Designing a nanobody against a peptide chain release factor-like protein

How does a binder grip a surface where small hydrophobic side chains lie among charged and polar ones? This site on a peptide chain release factor-like protein from Planctomycetota offers strands bearing valine, leucine, alanine and threonine, with acidic residues and arginines close by. Covering the nonpolar parts releases water, but burying a charge without a partner is costly.

The target sequence is: MHPAALDDDSLLEDCDETRTRRGGPGGQHRNKVETAVVLLHRPTGIAAEASERRSQAENRAVAVERLRLRLALEHREPVGEKPTALWRSRVRDGRLAIAIRHRDYPTLIAEAFDQLQAAGFRTASAAAALGVTTSQLIGLFRRSGPAWTAVNNARATAGLRRWA

The starting nanobody is: QVQLVESGGGLVQAGASLRLSCAASGSTSFFRYATVGWYRQAPGKQRELVAAISRLGDSTNYADSVKGRFTISRDRAKNMVYLQMNSLKPEDTAVYYCNFELPLFDGSFQSWGQGTQVTVSS

Co-folded model of the target and the binder:
Amino acid sequence: MHPAALDDDSLLEDCDETRTRRGGPGGQHRNKVETAVVLLHRPTGIAAEASERRSQAENRAVAVERLRLRLALEHREPVGEKPTALWRSRVRDGRLAIAIRHRDYPTLIAEAFDQLQAAGFRTASAAAALGVTTSQLIGLFRRSGPAWTAVNNARATAGLRRWA
Amino acid sequence: QVQLVESGGGLVQAGASLRLSCAASGSTSFFRYATVGWYRQAPGKQRELVAAISRLGDSTNYADSVKGRFTISRDRAKNMVYLQMNSLKPEDTAVYYCNFELPLFDGSFQSWGQGTQVTVSS
Repeated sequence: MHPAALDDDSLLEDCDETRTRRGGPGGQHRNKVETAVVLLHRPTGIAAEASERRSQAENRAVAVERLRLRLALEHREPVGEKPTALWRSRVRDGRLAIAIRHRDYPTLIAEAFDQLQAAGFRTASAAAALGVTTSQLIGLFRRSGPAWTAVNNARATAGLRRWA
Repeated sequence: QVQLVESGGGLVQAGASLRLSCAASGSTSFFRYATVGWYRQAPGKQRELVAAISRLGDSTNYADSVKGRFTISRDRAKNMVYLQMNSLKPEDTAVYYCNFELPLFDGSFQSWGQGTQVTVSS
């Protein structure tokens, strides 16, 4: 199972958490309360951070959302013989028929991205394997700036044109 | 929650060697999974990268001014990173800082040590 598909509690069991004050070369003045949360997903080494909320609990929730998306975009898993039950539940007659909730979106992206990699980033082959049209597959990534950037960078690295 | 402490600096004559150490404590997994670099800052100058090592230790890079003379290495189990500095020159005189960097979507999570002074006399 892709780690982006785990529930919050299960994902967090594989994470280390710390608090931070941002610093860098030359130093920065401290201007705000140290409520920033950084999560490190130990199995992958992928991390995420949130600092814009007023409480640690709220920042942790945002950091988990960011980590889940980053895992979906940056960590690849092998594809199975057929799409997952979640993917199939969202597909009717070759279309993604259900509005994608924020929580389910990273999981769907993870599966689509894994299938794209297995297909050498050839859009038609990945879409066929997922039981959707190419327009639906492309549209899934277009919903998120980070997802759009990540998939197009991966396509460029594979020697393919970026999606338009 | 991650502290970095540099040690091993000092006053030496040109041509001598020094070995700097960077020890991590606290939430050390963030150090263990991060890129670690040695930086230096001479009086009145900007801090510059000297050497960097990947999280697994399988890739390194160096500033041109130190290639062939300096070697960065790490011991992941001990949460240590080292800089072996051979054939030291007066222009290597600076405060040397250890830093780790863990990439995020926008920018990185970083922490810096307080630095260790290296002075090379002619």

Residues are numbered sequentially along each chain, not by an antibody scheme. Every structure and binding outcome here is computed rather than measured. Each design is made from, and compared with, the best so far, called the template.

Take serine in place of Phe105 and aspartate in place of Ser108, both in the binder's CDR3 loop. Phe105 rests against the target's Leu69, Arg70, Leu73 and Pro146, while Ser108 has no lasting contact. Is predicted binding stronger or weaker? Weaker. Ser105 only grazes target Glu49, and Asp108 finds no partner. Serine may be too short to reach Arg70, although the added charge could also matter.

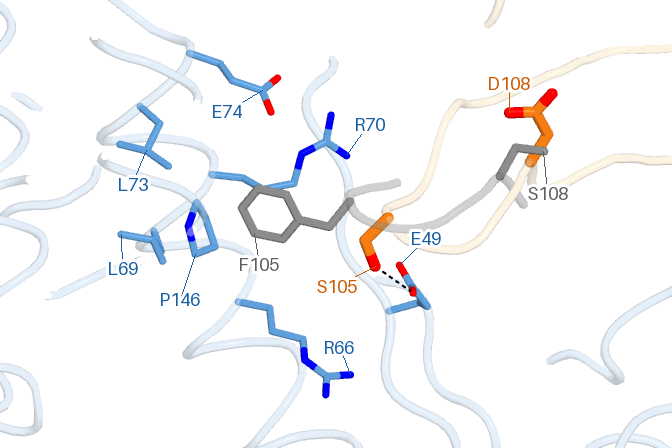
Serine for Phe105 and aspartate for Ser108, with target Glu49, Arg70 and Leu73; old side chains are gray, new ones orange and target residues blue. Here and below, any dashes link polar atoms that lie close in one sampled model; some don't hold up in repeat predictions, and the text doesn't count them.

Now try glutamine in place of that same Phe105, with aspartate in place of Ser27, a CDR1 residue that brushes target Glu17 and Thr18. How does this change predicted binding? It boosts it, and this design becomes the template. Asp27 hydrogen-bonds to target Thr18, Gln105 keeps contact with Arg70, and binder Arg55 gains contacts at Pro43 and Gly45. The new hydrogen bonds may help, but neither replacement can take the credit alone.

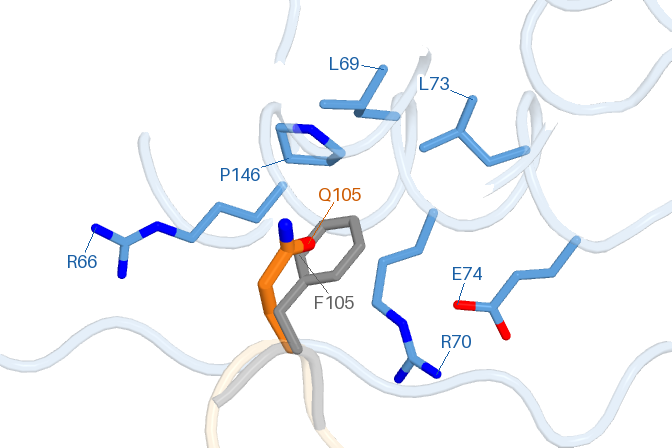
Glutamine for Phe105, with target Leu69, Arg70 and Leu73.

In CDR3, Leu104 lies across target Ala47, Ala48 and Glu49, and Phe109 covers Thr18 and Val38. Is aspartate in place of each a predicted improvement or a regression? A large regression. No reliable bound arrangement emerges, probably because carboxylates suit these largely nonpolar patches poorly, especially beside Glu49.

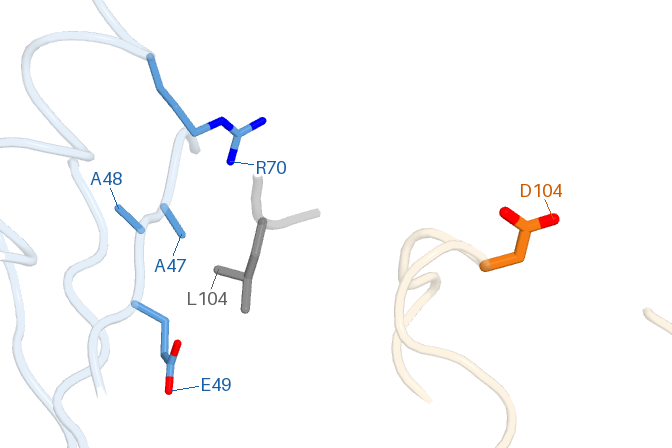
Aspartate for Leu104, overlaid on the template's pose by target Ala47, Ala48 and Glu49.

Suppose we put phenylalanine in place of Leu104, over those alanines, and arginine in place of Tyr33, which touches target Leu40 and Arg42 from CDR1. Would you expect a stronger or weaker binder? Much weaker, by prediction, with no dependable placement. The ring may fit badly, or Arg33 may repel target Arg42.

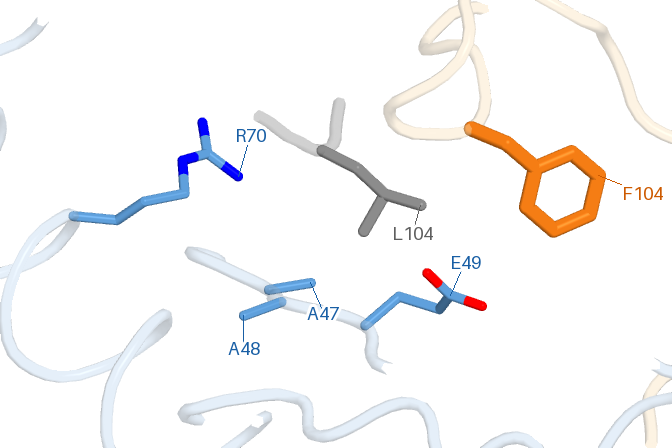
Phenylalanine for Leu104, overlaid on the template's pose by target Ala47, Ala48 and Glu49.

Phe30 of CDR1 spans target Asp16, Glu17, Thr18, Val38 and Leu40. With histidine in its place, is modelled binding better or worse? Far worse. The nanobody sits differently, with His30 against target Met1. This lone replacement suggests that a smaller, more polar ring cannot hold the strands.

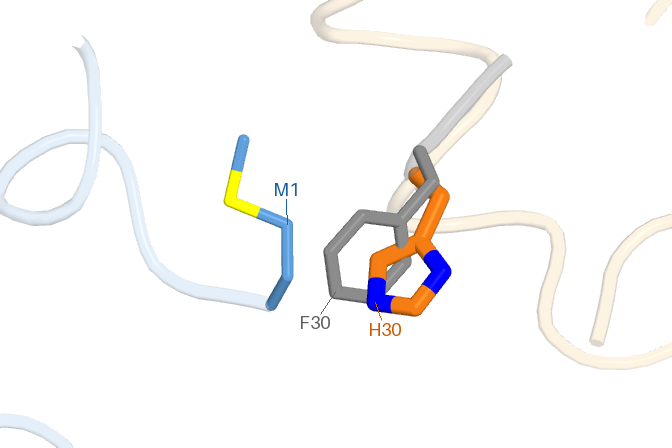
Histidine for Phe30 near target Met1, with the template superposed.

Consider lysine in place of Asp27, the hydrogen-bond partner of target Thr18, and tyrosine in place of CDR3's Leu102, which touches target Leu40. Which word fits the predicted binding, stronger or weaker? Weaker. Lys27 bonds to the backbone of target Glu17 and Tyr102 meets Leu40 and Ala47, but the nanobody shifts and its Gln1 loses a backbone hydrogen bond to Thr18. The new contacts apparently fail to repay the disturbance.

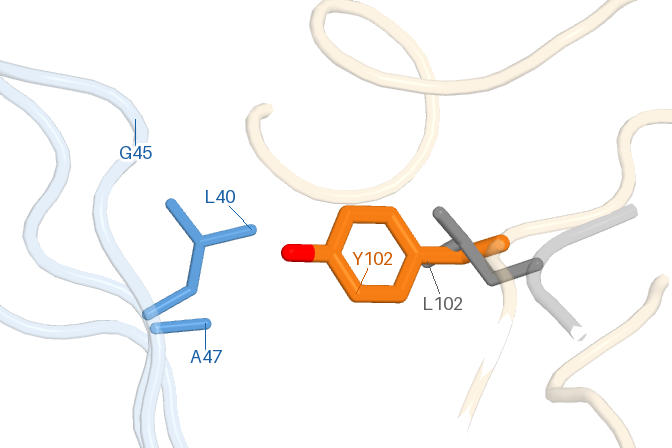
Tyrosine for Leu102 near target Leu40 and Ala47, with the template superposed.

Next come isoleucine in place of Tyr33, by target Leu40 and Arg42, and valine in place of Phe109, by Thr18 and Val38. Does computed binding improve or regress? It regresses sharply, leaving no trustworthy pose. Both newcomers are short and branch near the backbone, so either may fail to reach the surface its predecessor covers.

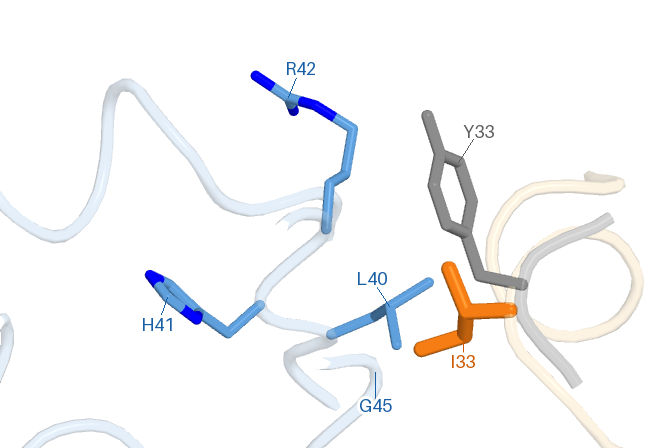
Isoleucine for Tyr33, overlaid on the template's pose by target Leu40 and Arg42.

Put valine in place of Phe30, the ring lying over target Val38, Leu40 and the neighboring strand. Would you call the modelled result a stronger or weaker binder? Far weaker, and its position is uncertain. Hydrophobic character alone seems insufficient without the breadth of the ring.

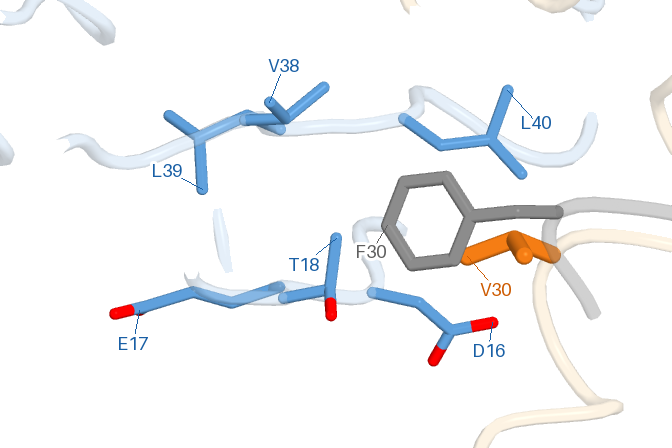
Valine for Phe30, overlaid on the template's pose by target Thr18, Val38 and Leu40.

Take arginine in place of Gln105, which leans on target Arg70, and valine in place of Phe109, over Thr18 and Val38. Is this predicted to bind better or worse than the template? Worse. In a different pose, Arg105 forms salt bridges with target Asp8 and Glu65 but approaches the target's Arg68 and Arg103, while Val109 has no stable contact. Repulsion from Arg70 or loss of the ring may disfavor the original placement.

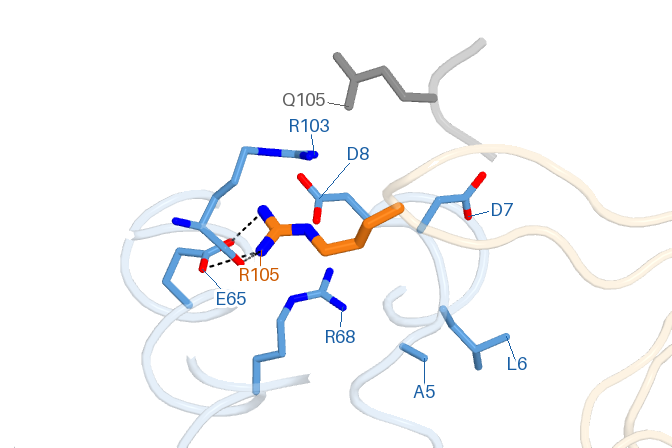
Arginine for Gln105 near target Asp8, Glu65, Arg68 and Arg103, with the template superposed.

Tyrosine in place of Phe109 adds just a hydroxyl to the ring on target Thr18 and Val38. Is computed binding stronger or weaker? Neither; it is about equal, and the template stays. Tyr109 keeps both contacts and reaches target Thr20, but binder Gln1 loses its backbone bond to Thr18, perhaps offsetting the gain.

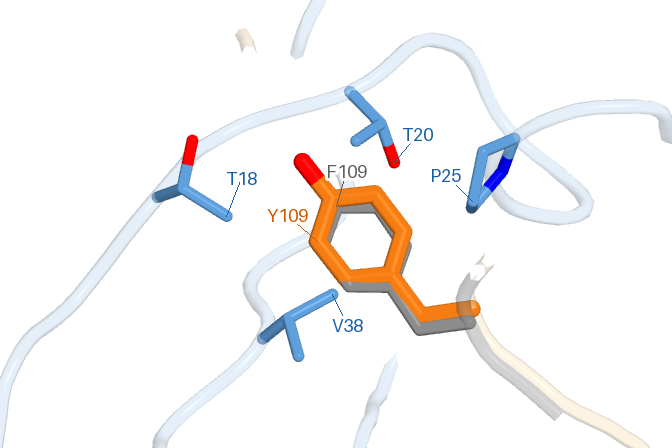
Tyrosine for Phe109, with target Thr18, Thr20 and Val38.

Ser29 of CDR1 hydrogen-bonds to target Asp16. Arg55 of CDR2 bonds to the backbone of target Arg42 and Pro43 and lies along Thr44 and Gly45. What does leucine in place of each do to predicted binding? It erodes it severely, and no convincing complex forms. A leucine side chain cannot hydrogen-bond, which could matter at either position.

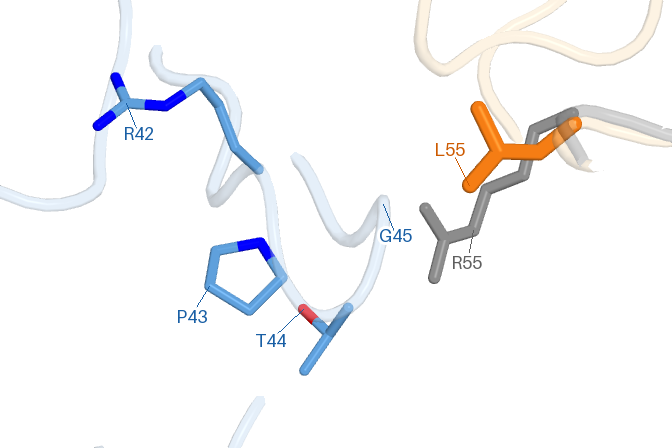
Leucine for Arg55, overlaid on the template's pose by target Arg42 through Gly45.

Try tyrosine in place of Arg55, on that same target loop, with asparagine in place of Leu104, on Ala47 through Glu49. Is the prediction an improvement or a regression? A steep regression, without a settled pose. An amide may be too polar for the alanines, though losing the arginine could contribute.

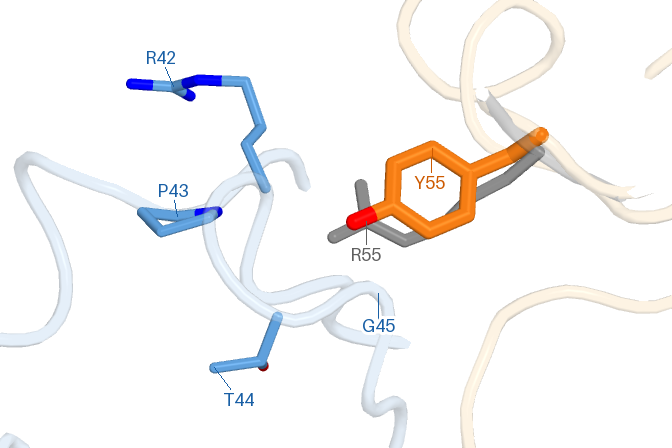
Tyrosine for Arg55, overlaid on the template's pose by target Arg42 through Gly45.

Now pair arginine in place of Tyr33, beside target Leu40 and Arg42, with tyrosine in place of CDR3's Pro103, whose backbone hydrogen-bonds to target Arg70. Should we expect a stronger or weaker binder? Much weaker in the prediction, which cannot place it reliably. Charge repulsion at Arg42 and loss of the proline's hold on loop shape are both plausible.

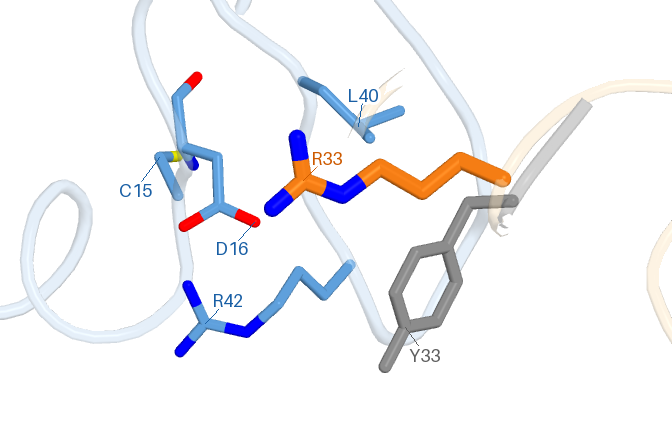
Arginine for Tyr33, overlaid on the template's pose by target Asp16, Leu40 and Arg42.

With only glutamine in place of Tyr33, again at target Leu40 and Arg42, is modelled binding better or worse? Better, and this becomes the template. Gln33 keeps the Leu40 contact and hydrogen-bonds to the backbone of Arg42. That bond seems to outweigh some contacts lost by binder Ser29 and Arg55.

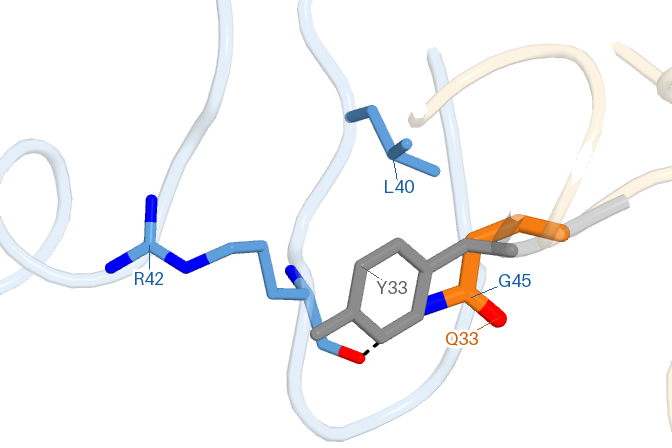
Glutamine for Tyr33, with target Leu40, Arg42 and Gly45.

Consider aspartate in place of CDR2's Leu56, which has no persistent target contact, and tyrosine in place of Phe109, now touching only target Thr18. Is predicted binding stronger or weaker? Stronger, and both replacements are carried forward. Tyr109 covers target Thr18, Thr20 and Val38, Asp56 stays unengaged, and binder Leu102 leaves Leu40. Since tyrosine alone is neutral in the earlier template, the contacts do not settle which change helps.

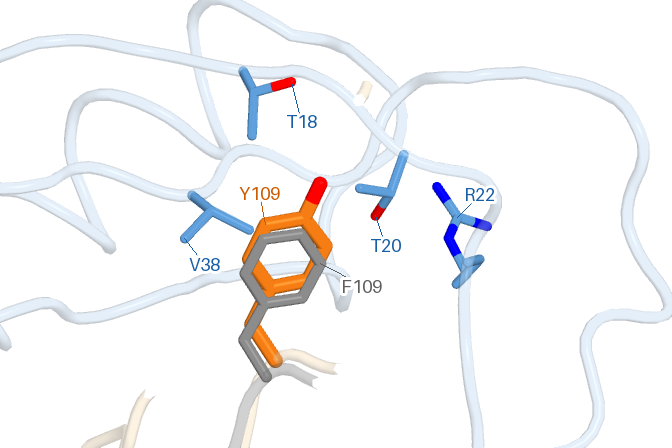
Tyrosine for Phe109, with target Thr18, Thr20, Arg22 and Val38.

How does aspartate in place of Ser29, the hydrogen-bond partner of target Asp16, change computed binding? It erodes it badly. The nanobody shifts, Asp29 holds no contact, and binder Asp27 no longer nestles against Thr18. The likely cause is that a hydrogen-bond donor gives way to a negative charge facing another.

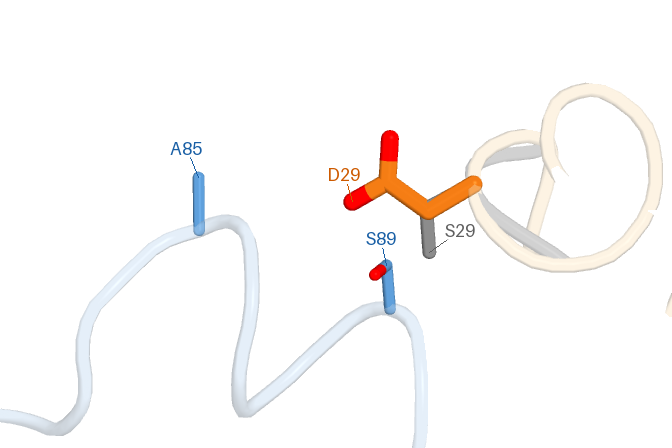
Aspartate for Ser29 near target Ala85 and Ser89, with the template superposed.

Is asparagine in place of Phe30, over target Asp16 through Thr18, Val38 and Leu40, a predicted improvement or a regression? A major regression, with no credible docking. A small amide presumably cannot supply the broad nonpolar face of the ring.

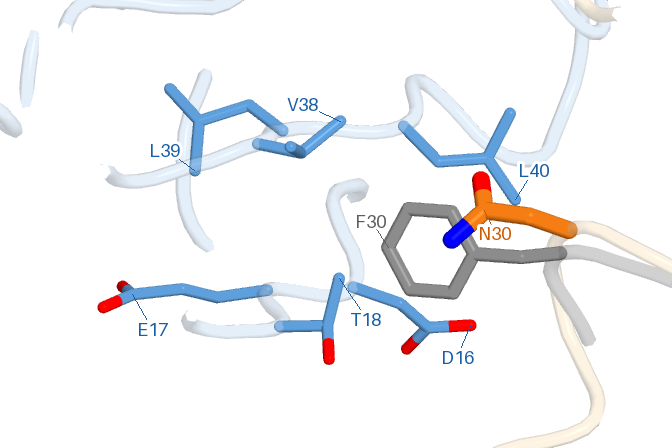
Asparagine for Phe30, overlaid on the template's pose by target Thr18, Val38 and Leu40.

Take glutamate in place of Pro103, whose backbone bonds to target Arg70, and tyrosine in place of Leu104, on Ala47 through Glu49. Is the modelled binder stronger or weaker? Far weaker, and its pose is unresolved. Glutamate might seem a partner for Arg70, but the loop may need its proline, or tyrosine may be too bulky.

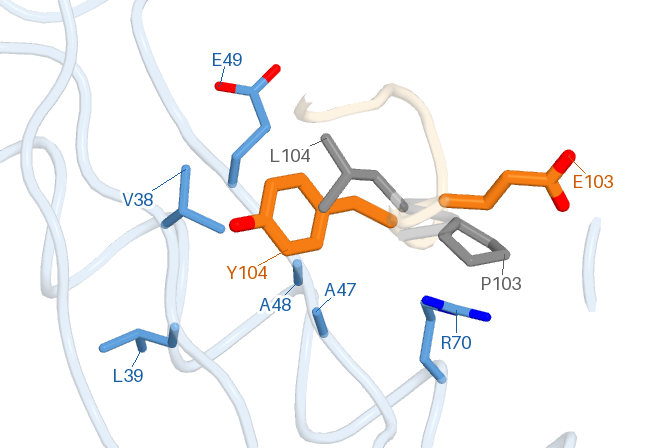
Glutamate for Pro103 and tyrosine for Leu104, overlaid on the template's pose by target Ala47, Glu49 and Arg70.

The best design overall carries Asp27, Gln33, Asp56, Gln105 and Tyr109. It is predicted to bind far better than the start, through a confidently modelled interface.

Its sequence is: QVQLVESGGGLVQAGASLRLSCAASGDTSFFRQATVGWYRQAPGKQRELVAAISRDGDSTNYADSVKGRFTISRDRAKNMVYLQMNSLKPEDTAVYYCNFELPLQDGSYQSWGQGTQVTVSS

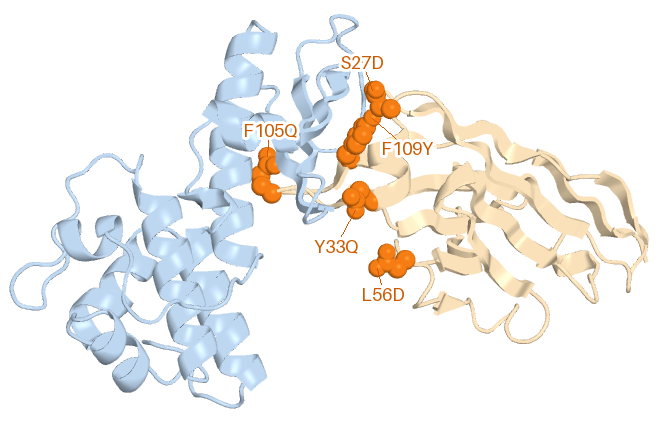
The final complex, with the target pale blue, the binder pale orange and side chains that differ from the start as orange spheres.

So what does this target want? The predictions favor a nonpolar center ringed by hydrogen bonds. The clearest requirement is binder Phe30 over target Val38 and Leu40, where histidine, valine and asparagine each fare far worse. Single replacements also favor serine over aspartate at binder position 29, facing target Asp16, and glutamine at 33, reaching the backbone of target Arg42.

Less certainly, because the evidence comes from paired replacements, the predictions favor keeping binder Arg55, Leu102, Pro103 and Leu104, with the last covering the target's alanines. They also favor aspartate at binder position 27 for target Thr18, glutamine at 105 beside Arg70, and an aromatic ring at 109 over Thr18 and Val38. They argue against shrinking the rings at 30 and 109, making 104 polar or aromatic, and setting like charges against the target's Asp16, Arg42 or Arg70.